User: The target is a bacterial FAS1-like dehydratase domain-containing protein.

Target sequence: MKYFEDAAVGDTFVSQGTYRITAEEIKSFATQWDPQRYHLDEAEAEKVVGQLFAPALLTLCISFKLTHESGYFEILPAAGLGLEDIRIPKSVFVGDQLQAKVAVVAKRESQSKPGLGLLSHKTEVFNQHGELVLSYVVPSLVYKRPQSEA

Starting binder: HESYPEFLKRVPMKANRALDQVLIRRARNGGDGEESEEDKRDPLPGLTREERDQLMEFIMNYQ

Computed backbone of the complex, before any changes:
């Protein structure tokens, strides 16, 4: 378990494995959450982006799983404060294998919340060709190391 | 009355439609250039604070 004091701007984390996108997962997610024809039918997807592709929100969900696999969340989070600077430069297609790189990009003391610090991370998701498919910044409150009573 | 499960479905759908517009617009423009200024804008400006919190919870709990 790590704390605010253990993190430094420039620290990096990489997901241990890759995440392979399947047609089954794409269609299952879309059926539940956004049943657009271009997420459910290969011919319709071909007309729009060229191939069956992941809903962008699915990629975002997978990015959080990959961030967990990177070990970044061993720095104990108290609350995520949002998603900033979301970029989606390329579609994720069936068969793509995704990996995340996570970096600490900002760190400061919280003046209003003792026991917590402010830590922002940037997550970048790459496909098997090293192309960026998603990036964003998450500002977070993170626990400080508990003081032992002595 | 809108049921609690249907309320929860609106936020992921709204967010995904907004996010996908970035990809669809890029595909219509050839799909291979630098991101335009429009592509760099916040794709989720229409979400309230409550909706943003619900979206974060959705993302963190995806199985």
């Amino acid at each position: 378990m790590k704390y605010f004091e253990d993190a430094a701007v420039g620290d990096t984390f990489v997901s241990q494995g890759t995440y392979r996108i399947t047609a089954e997962e794409i269609k299952s997610f879309a059926t539940q959450w956004d049943p657009q024809r271009y997420h459910l039918d290969e011919a319709e997807a071909e007309k729009v982006v060229g191939q069956l592709f992941a809903p962008a929100l699915l990629t975002l969900c997978i990015s959080f799983k990959l961030t967990h696999e990177s070990g970044y969340f061993e720095i104990l989070p108290a609350a995520g404060l949002g998603l900033e600077d979301i970029r989606i430069p390329k579609s994720v297609f069936v068969g793509d294998q995704l990996q995340a790189k996570v970096a600490v990009v900002a760190k400061r003391e919280s003046q209003s919340k003792p026991g917590l610090g402010l830590l922002s991370h940037k997550t970048e998701v790459f496909n098997q060709h090293g192309e960026l498919v998603l990036s964003y910044v998450v500002p977070s409150l993170v626990y400080k190391r508990p003081q032992s009573e002595a | 009355h809108e049921s609690y499960p249907e309320f929860l479905k609106r936020v992921p759908m709204k967010a995904n439609r907004a996010l996908d517009q970035v990809l669809i617009r890029r595909a219509r423009n050839g799909g291979d250039g630098e991101e335009s200024e429009e592509d760099k804008r916040d794709p989720l400006p229409g979400l309230t604070r409550e909706e943003r919190d619900q979206l974060m919870e959705f993302i963190m709990n995806y199985q």

Reply: The structures and binding outcomes discussed here are all predictions, with no affinity measurements behind them.

User: What does N16D/V22I do to the binder?

Reply: Predicted binding is essentially unchanged, so the start remains the best design so far. In the binder's first helix, D16 trades a hydrogen bond to target D34 for a nearby like charge, but still bonds to the backbone of target A56 and L57. I22 packs against target I88, which valine only grazed. The effects may offset each other.

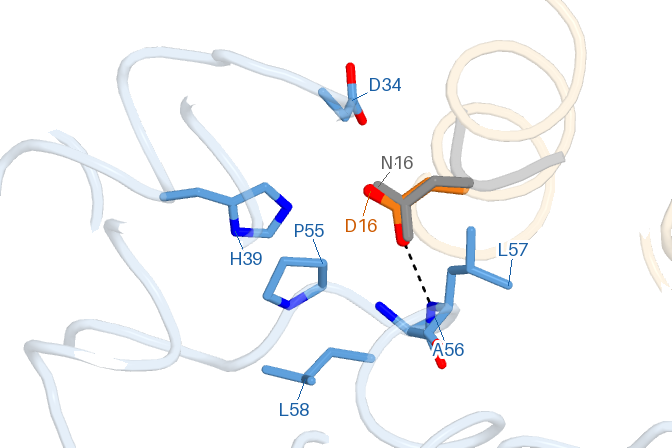
N16D near target D34, A56 and L57, with the old side chain gray, the new one orange and target residues blue. Throughout, dashed lines are the polar contacts of just the one model drawn; the discussion ignores those that don't recur across predictions.

User: And E35R/L55G?

Reply: That brings a large predicted loss, with no reliable pose. Binder loop residue E35 formed a salt bridge with target R87, which arginine would probably repel. Glycine removes the side chain that touched target L57 and may loosen the binder's second helix. Either could be responsible.

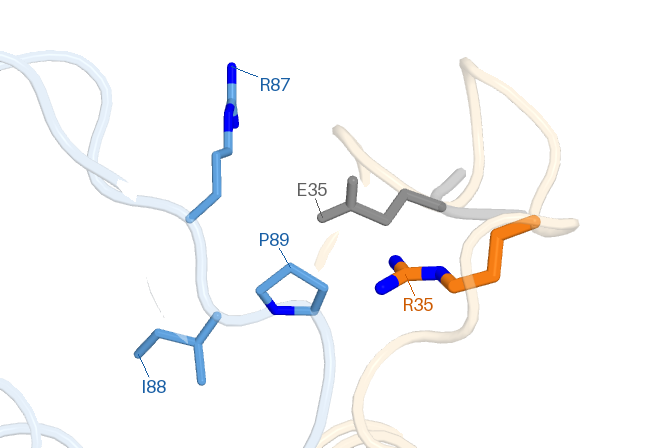
E35R beside target R87, I88 and P89.

User: What about I24A/I59V?

Reply: This mutant is a predicted loss. Binder I24 rested on target Y38 and V48, whereas alanine only brushes V48. In the second helix, V59 keeps target L60, C61 and F64 but no longer reaches L57. Both replacements shrink hydrophobic side chains, so poorer packing is a likely cause.

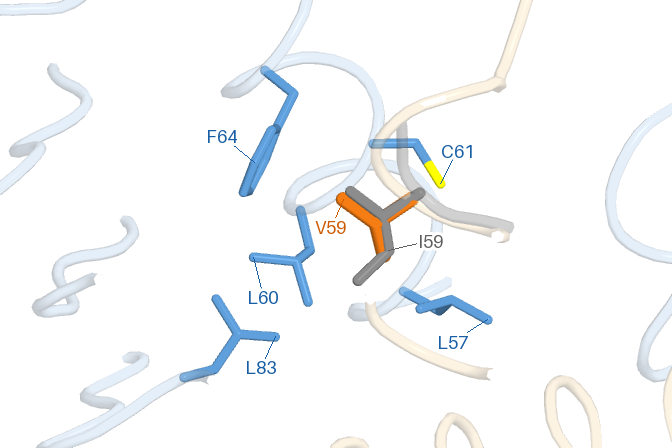
I59V among target L57, L60, C61 and F64.

User: How does L23Q/L55V fare?

Reply: The prediction hardly moves. Binder Q23 gives up packing on target I88 and K90 but hydrogen-bonds to S91 and the A54 backbone, suggesting that this site accepts a polar side chain with suitable partners. Binder V55 only skims target L57. Neither replacement is kept.

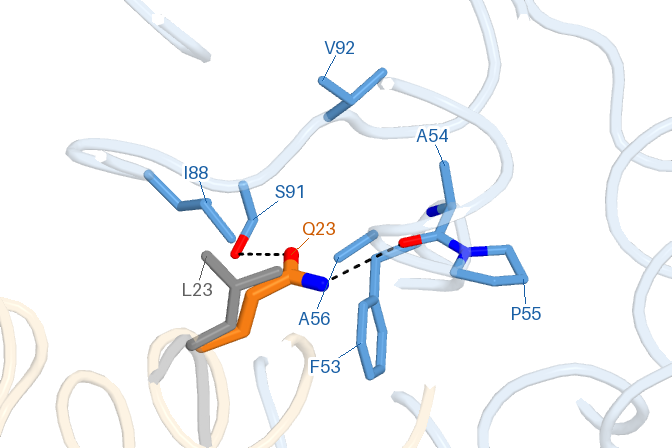
L23Q with target F53, A54, I88 and S91.

User: What happens with L19D/V22F?

Reply: The predicted loss is large, and the binder cannot be placed with confidence. Its L19 sat against target A56, L57 and I88, a hydrophobic patch where burying aspartate should be costly. Phenylalanine at 22 might also crowd target I88.

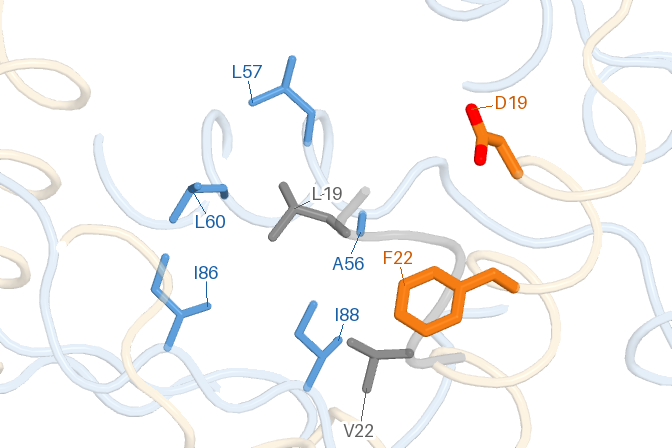
L19D/V22F laid onto the earlier design's pose, near target A56, L57 and I88.

User: And R26M/M56L?

Reply: A large loss is predicted. Binder R26 hydrogen-bonded to the backbone of target P89, which methionine's side chain cannot do, while binder M56 lay against target F64, G82 and L83. Neither new residue holds a steady contact, and their separate effects are unclear.

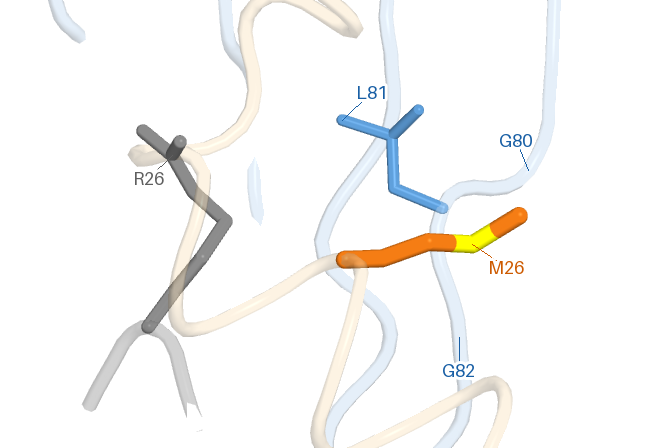
R26M with the old binder laid onto the new pose, near target G80, L81 and G82.

User: What comes of P12A/G31F?

Reply: It gives a predicted gain and becomes the best design so far. Binder A12 touches target W33 as proline did, and may suit the first helix better. In the binder's loop, F31 packs against target K90, where glycine had no lasting contact. Either could help, although binder L55 and M56 lose contact with target L57 and F64, respectively.

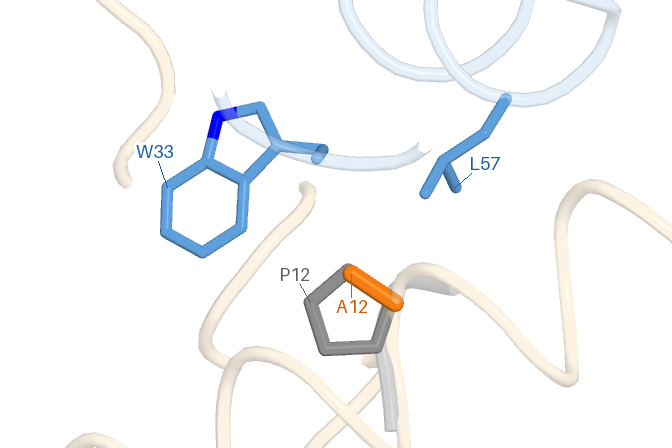
P12A next to target W33 and L57.

User: What does I24E/D39G do on that background?

Reply: The result is a predicted loss. Binder E24 keeps target V48 but loses Y38, while loop position 39 only grazes target R87 before and after. As with I24A, the lost ring contact suggests a need for hydrophobic bulk at 24, though neither replacement appears alone.

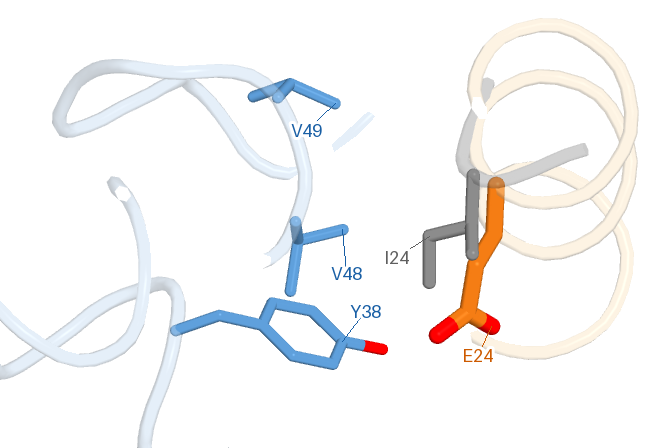
I24E facing target Y38, V48 and V49.

User: How about L19V/A27S?

Reply: This mutant shows a large predicted loss. Binder V19 keeps target A56 and I88 but falls short of L57. S27, further along the helix, stays on target V49 and adds a hydrogen bond to the V48 backbone. Meanwhile, binder M13 loses its packing on target D34, and N16 its hydrogen bond there, so the helix may sit less well.

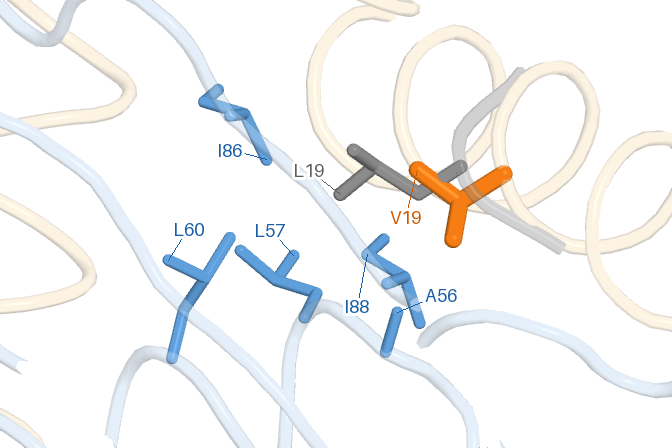
L19V among target A56, L57 and I88.

User: And L23V/P45A?

Reply: Here there is a predicted gain, and the mutant takes over as the best design so far. Binder V23 leaves target F53 but retains I88, K90 and S91. Loop position 45 has no steady target contact either way. Binder L19 now reaches target I86, and L55 regains target L57. A smaller residue at 23 may let the binder settle better, but a loop effect from A45 is also possible.

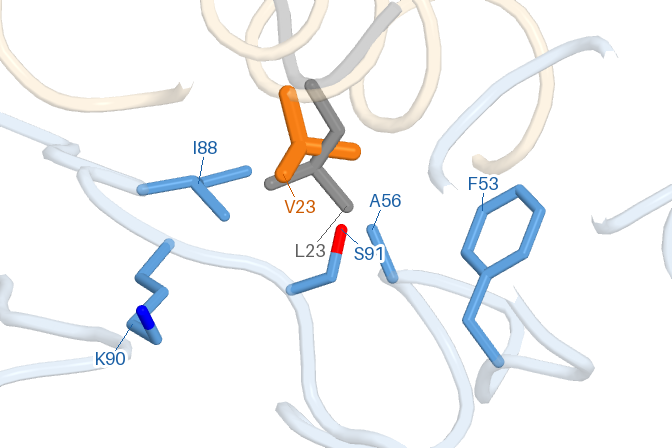
L23V near target F53, I88, K90 and S91.

User: What does N29E/L44F change?

Reply: Predicted binding stays level, so neither replacement is carried forward. Binder position 29 does not engage the target, and loop residue F44 packs on target I86 as leucine did. Binder L19, V23 and L55 shed some packing without evident cost.

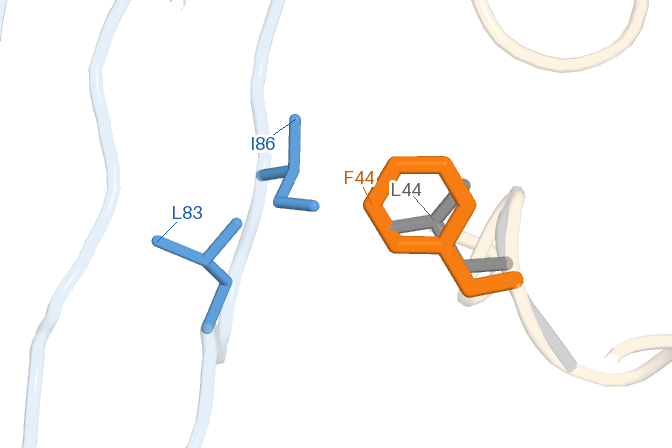
L44F beside target L83 and I86.

User: What about Q54A/E57A?

Reply: No real change is predicted. These positions in the binder's second helix make no steady target contact before or after, which probably explains the tolerance.

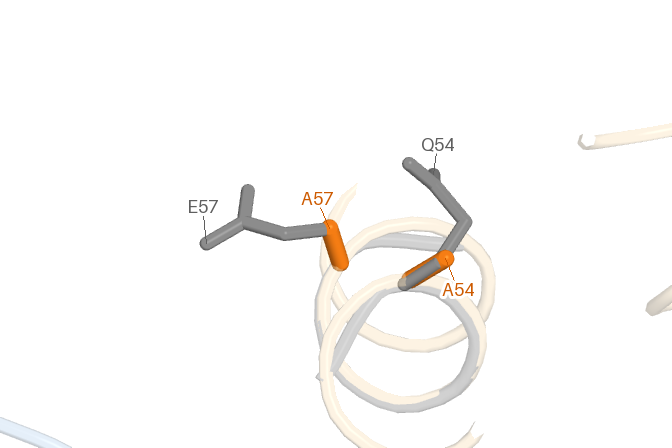
Q54A/E57A, with no target residue close enough to be drawn.

User: And Q21E/L44F?

Reply: The prediction again holds steady. Binder position 21, in the first helix, stays clear of the target, while F44 covers target I86 with no apparent advantage over leucine.

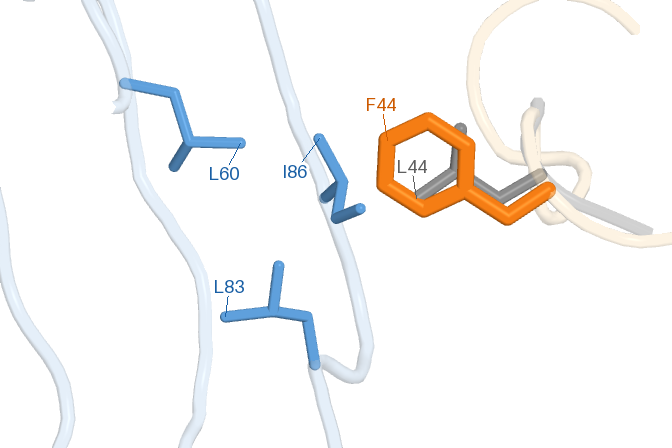
L44F with target L60, L83 and I86.

User: How does L44F/Q54A compare?

Reply: It is predicted to bind about as well as the best design so far. Binder A54 contacts nothing on the target, and F44 stays on target I86. Across these pairings, position 44 appears to accept either hydrophobic side chain.

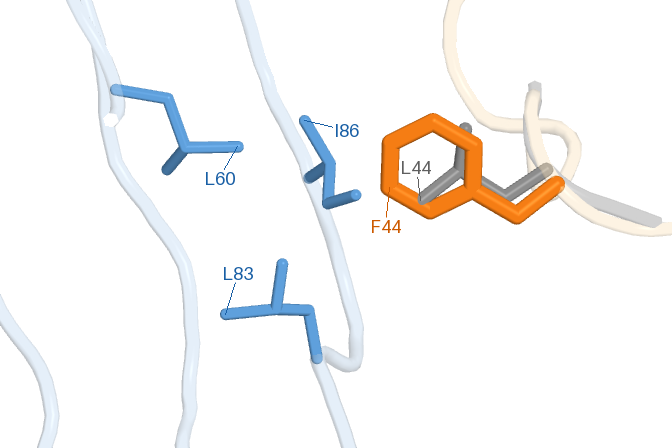
L44F near target L60, L83 and I86.

User: What happens with L8R/I59M?

Reply: There is neither a predicted gain nor a loss. Binder R8, in the first helix, lies against target W33 as leucine did. M59 preserves isoleucine's contacts with target L57, L60, C61 and F64 and extends to L83, but the extra reach brings no evident benefit.

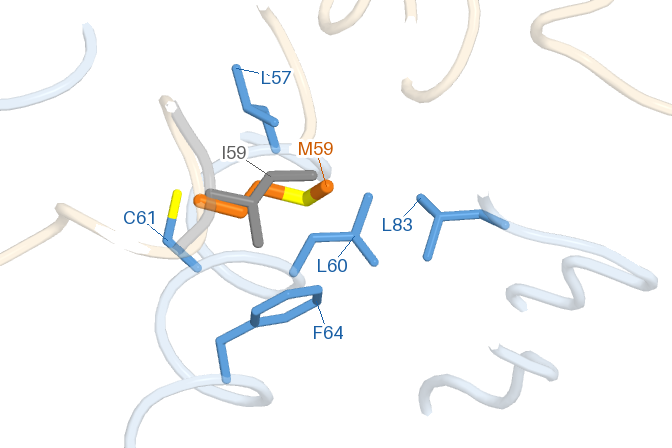
I59M among target L57, L60, C61, F64 and L83.

User: And D20I/R26Y?

Reply: The predicted loss is large, leaving no trustworthy pose. Despite the like charge of target D34 nearby, binder D20 hydrogen-bonded to target H39 and the A56 backbone. Isoleucine's side chain cannot do that, and tyrosine may not reproduce binder R26's bond to the target P89 backbone. Either change could be the cause.

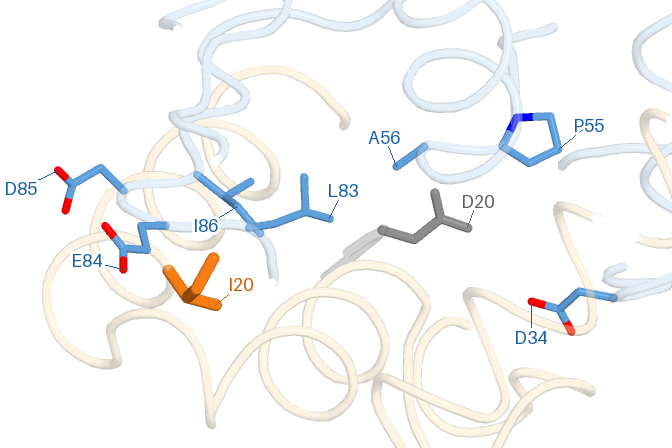
D20I laid onto the earlier design's pose, near target D34, P55 and A56.

User: What does N16D/M56F do?

Reply: Predicted binding remains about the same, and the mutant is not kept. Binder D16 again loses the hydrogen bond to target D34 and keeps the backbone bonds, this time adding one to target H39. Binder F56 retains target G80, G82 and L83 and adds F64 and V138, so there seems to be room for a ring.

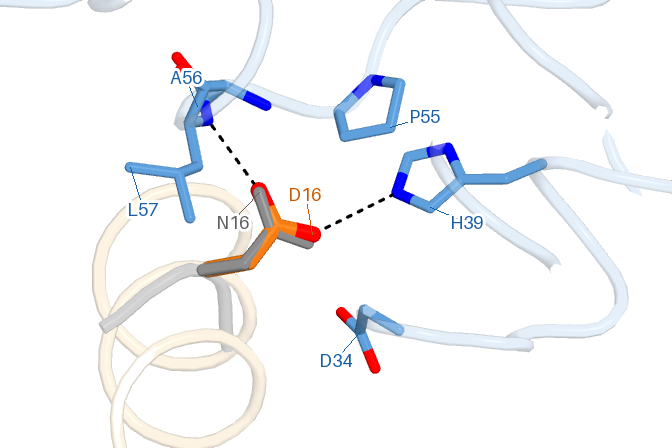
N16D with target D34, H39, A56 and L57.

User: Which design is best overall, and what does this target want from a binder?

Reply: The best carries P12A/L23V/G31F/P45A, with a confidently modelled interface and a predicted gain over the start.

Final binder: HESYPEFLKRVAMKANRALDQVVIRRARNGFDGEESEEDKRDPLAGLTREERDQLMEFIMNYQ

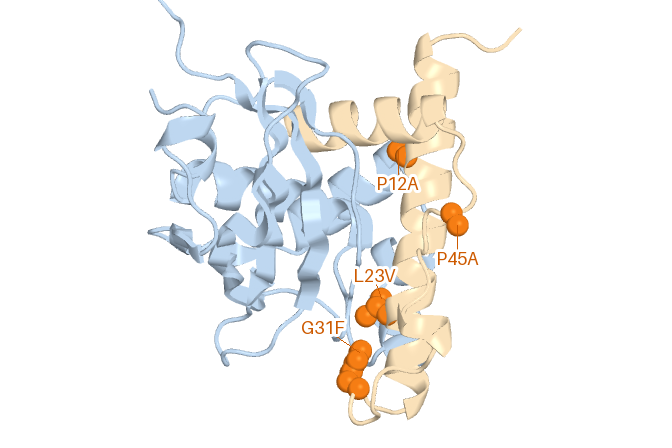
The whole final complex, with the target pale blue, the binder pale orange and side chains that differ from the start as orange spheres.

The predictions favor a first helix that combines hydrophobic packing with hydrogen bonds. Binder L19 covers target A56, L57, I86 and I88, while I24 rests on target Y38 and V48. Binder N16 and D20 bond to the target's backbone at A56, and R26 does so at P89. Salt bridges join binder R17 to target D34 and binder E35 to target R87.

At the other end of the binder, F58, I59 and Y62 supply aromatic and aliphatic packing around target F29, L57, C61 and F64, although 58 and 62 are never varied. The predicted gains come from pairing A12 with F31, which lies on target K90, S91 and F93, and from pairing the compact V23 with A45.

The models tolerate aspartate at binder position 16, phenylalanine at 44 or 56, methionine at 59, and the replacements tried at 21, 29, 54 and 57, away from the interface. Because replacements come in pairs, the warnings are inferences: the predictions argue against shrinking or charging binder L19 and I24, removing the hydrogen bonds of D20 and R26, or reversing the charge of E35.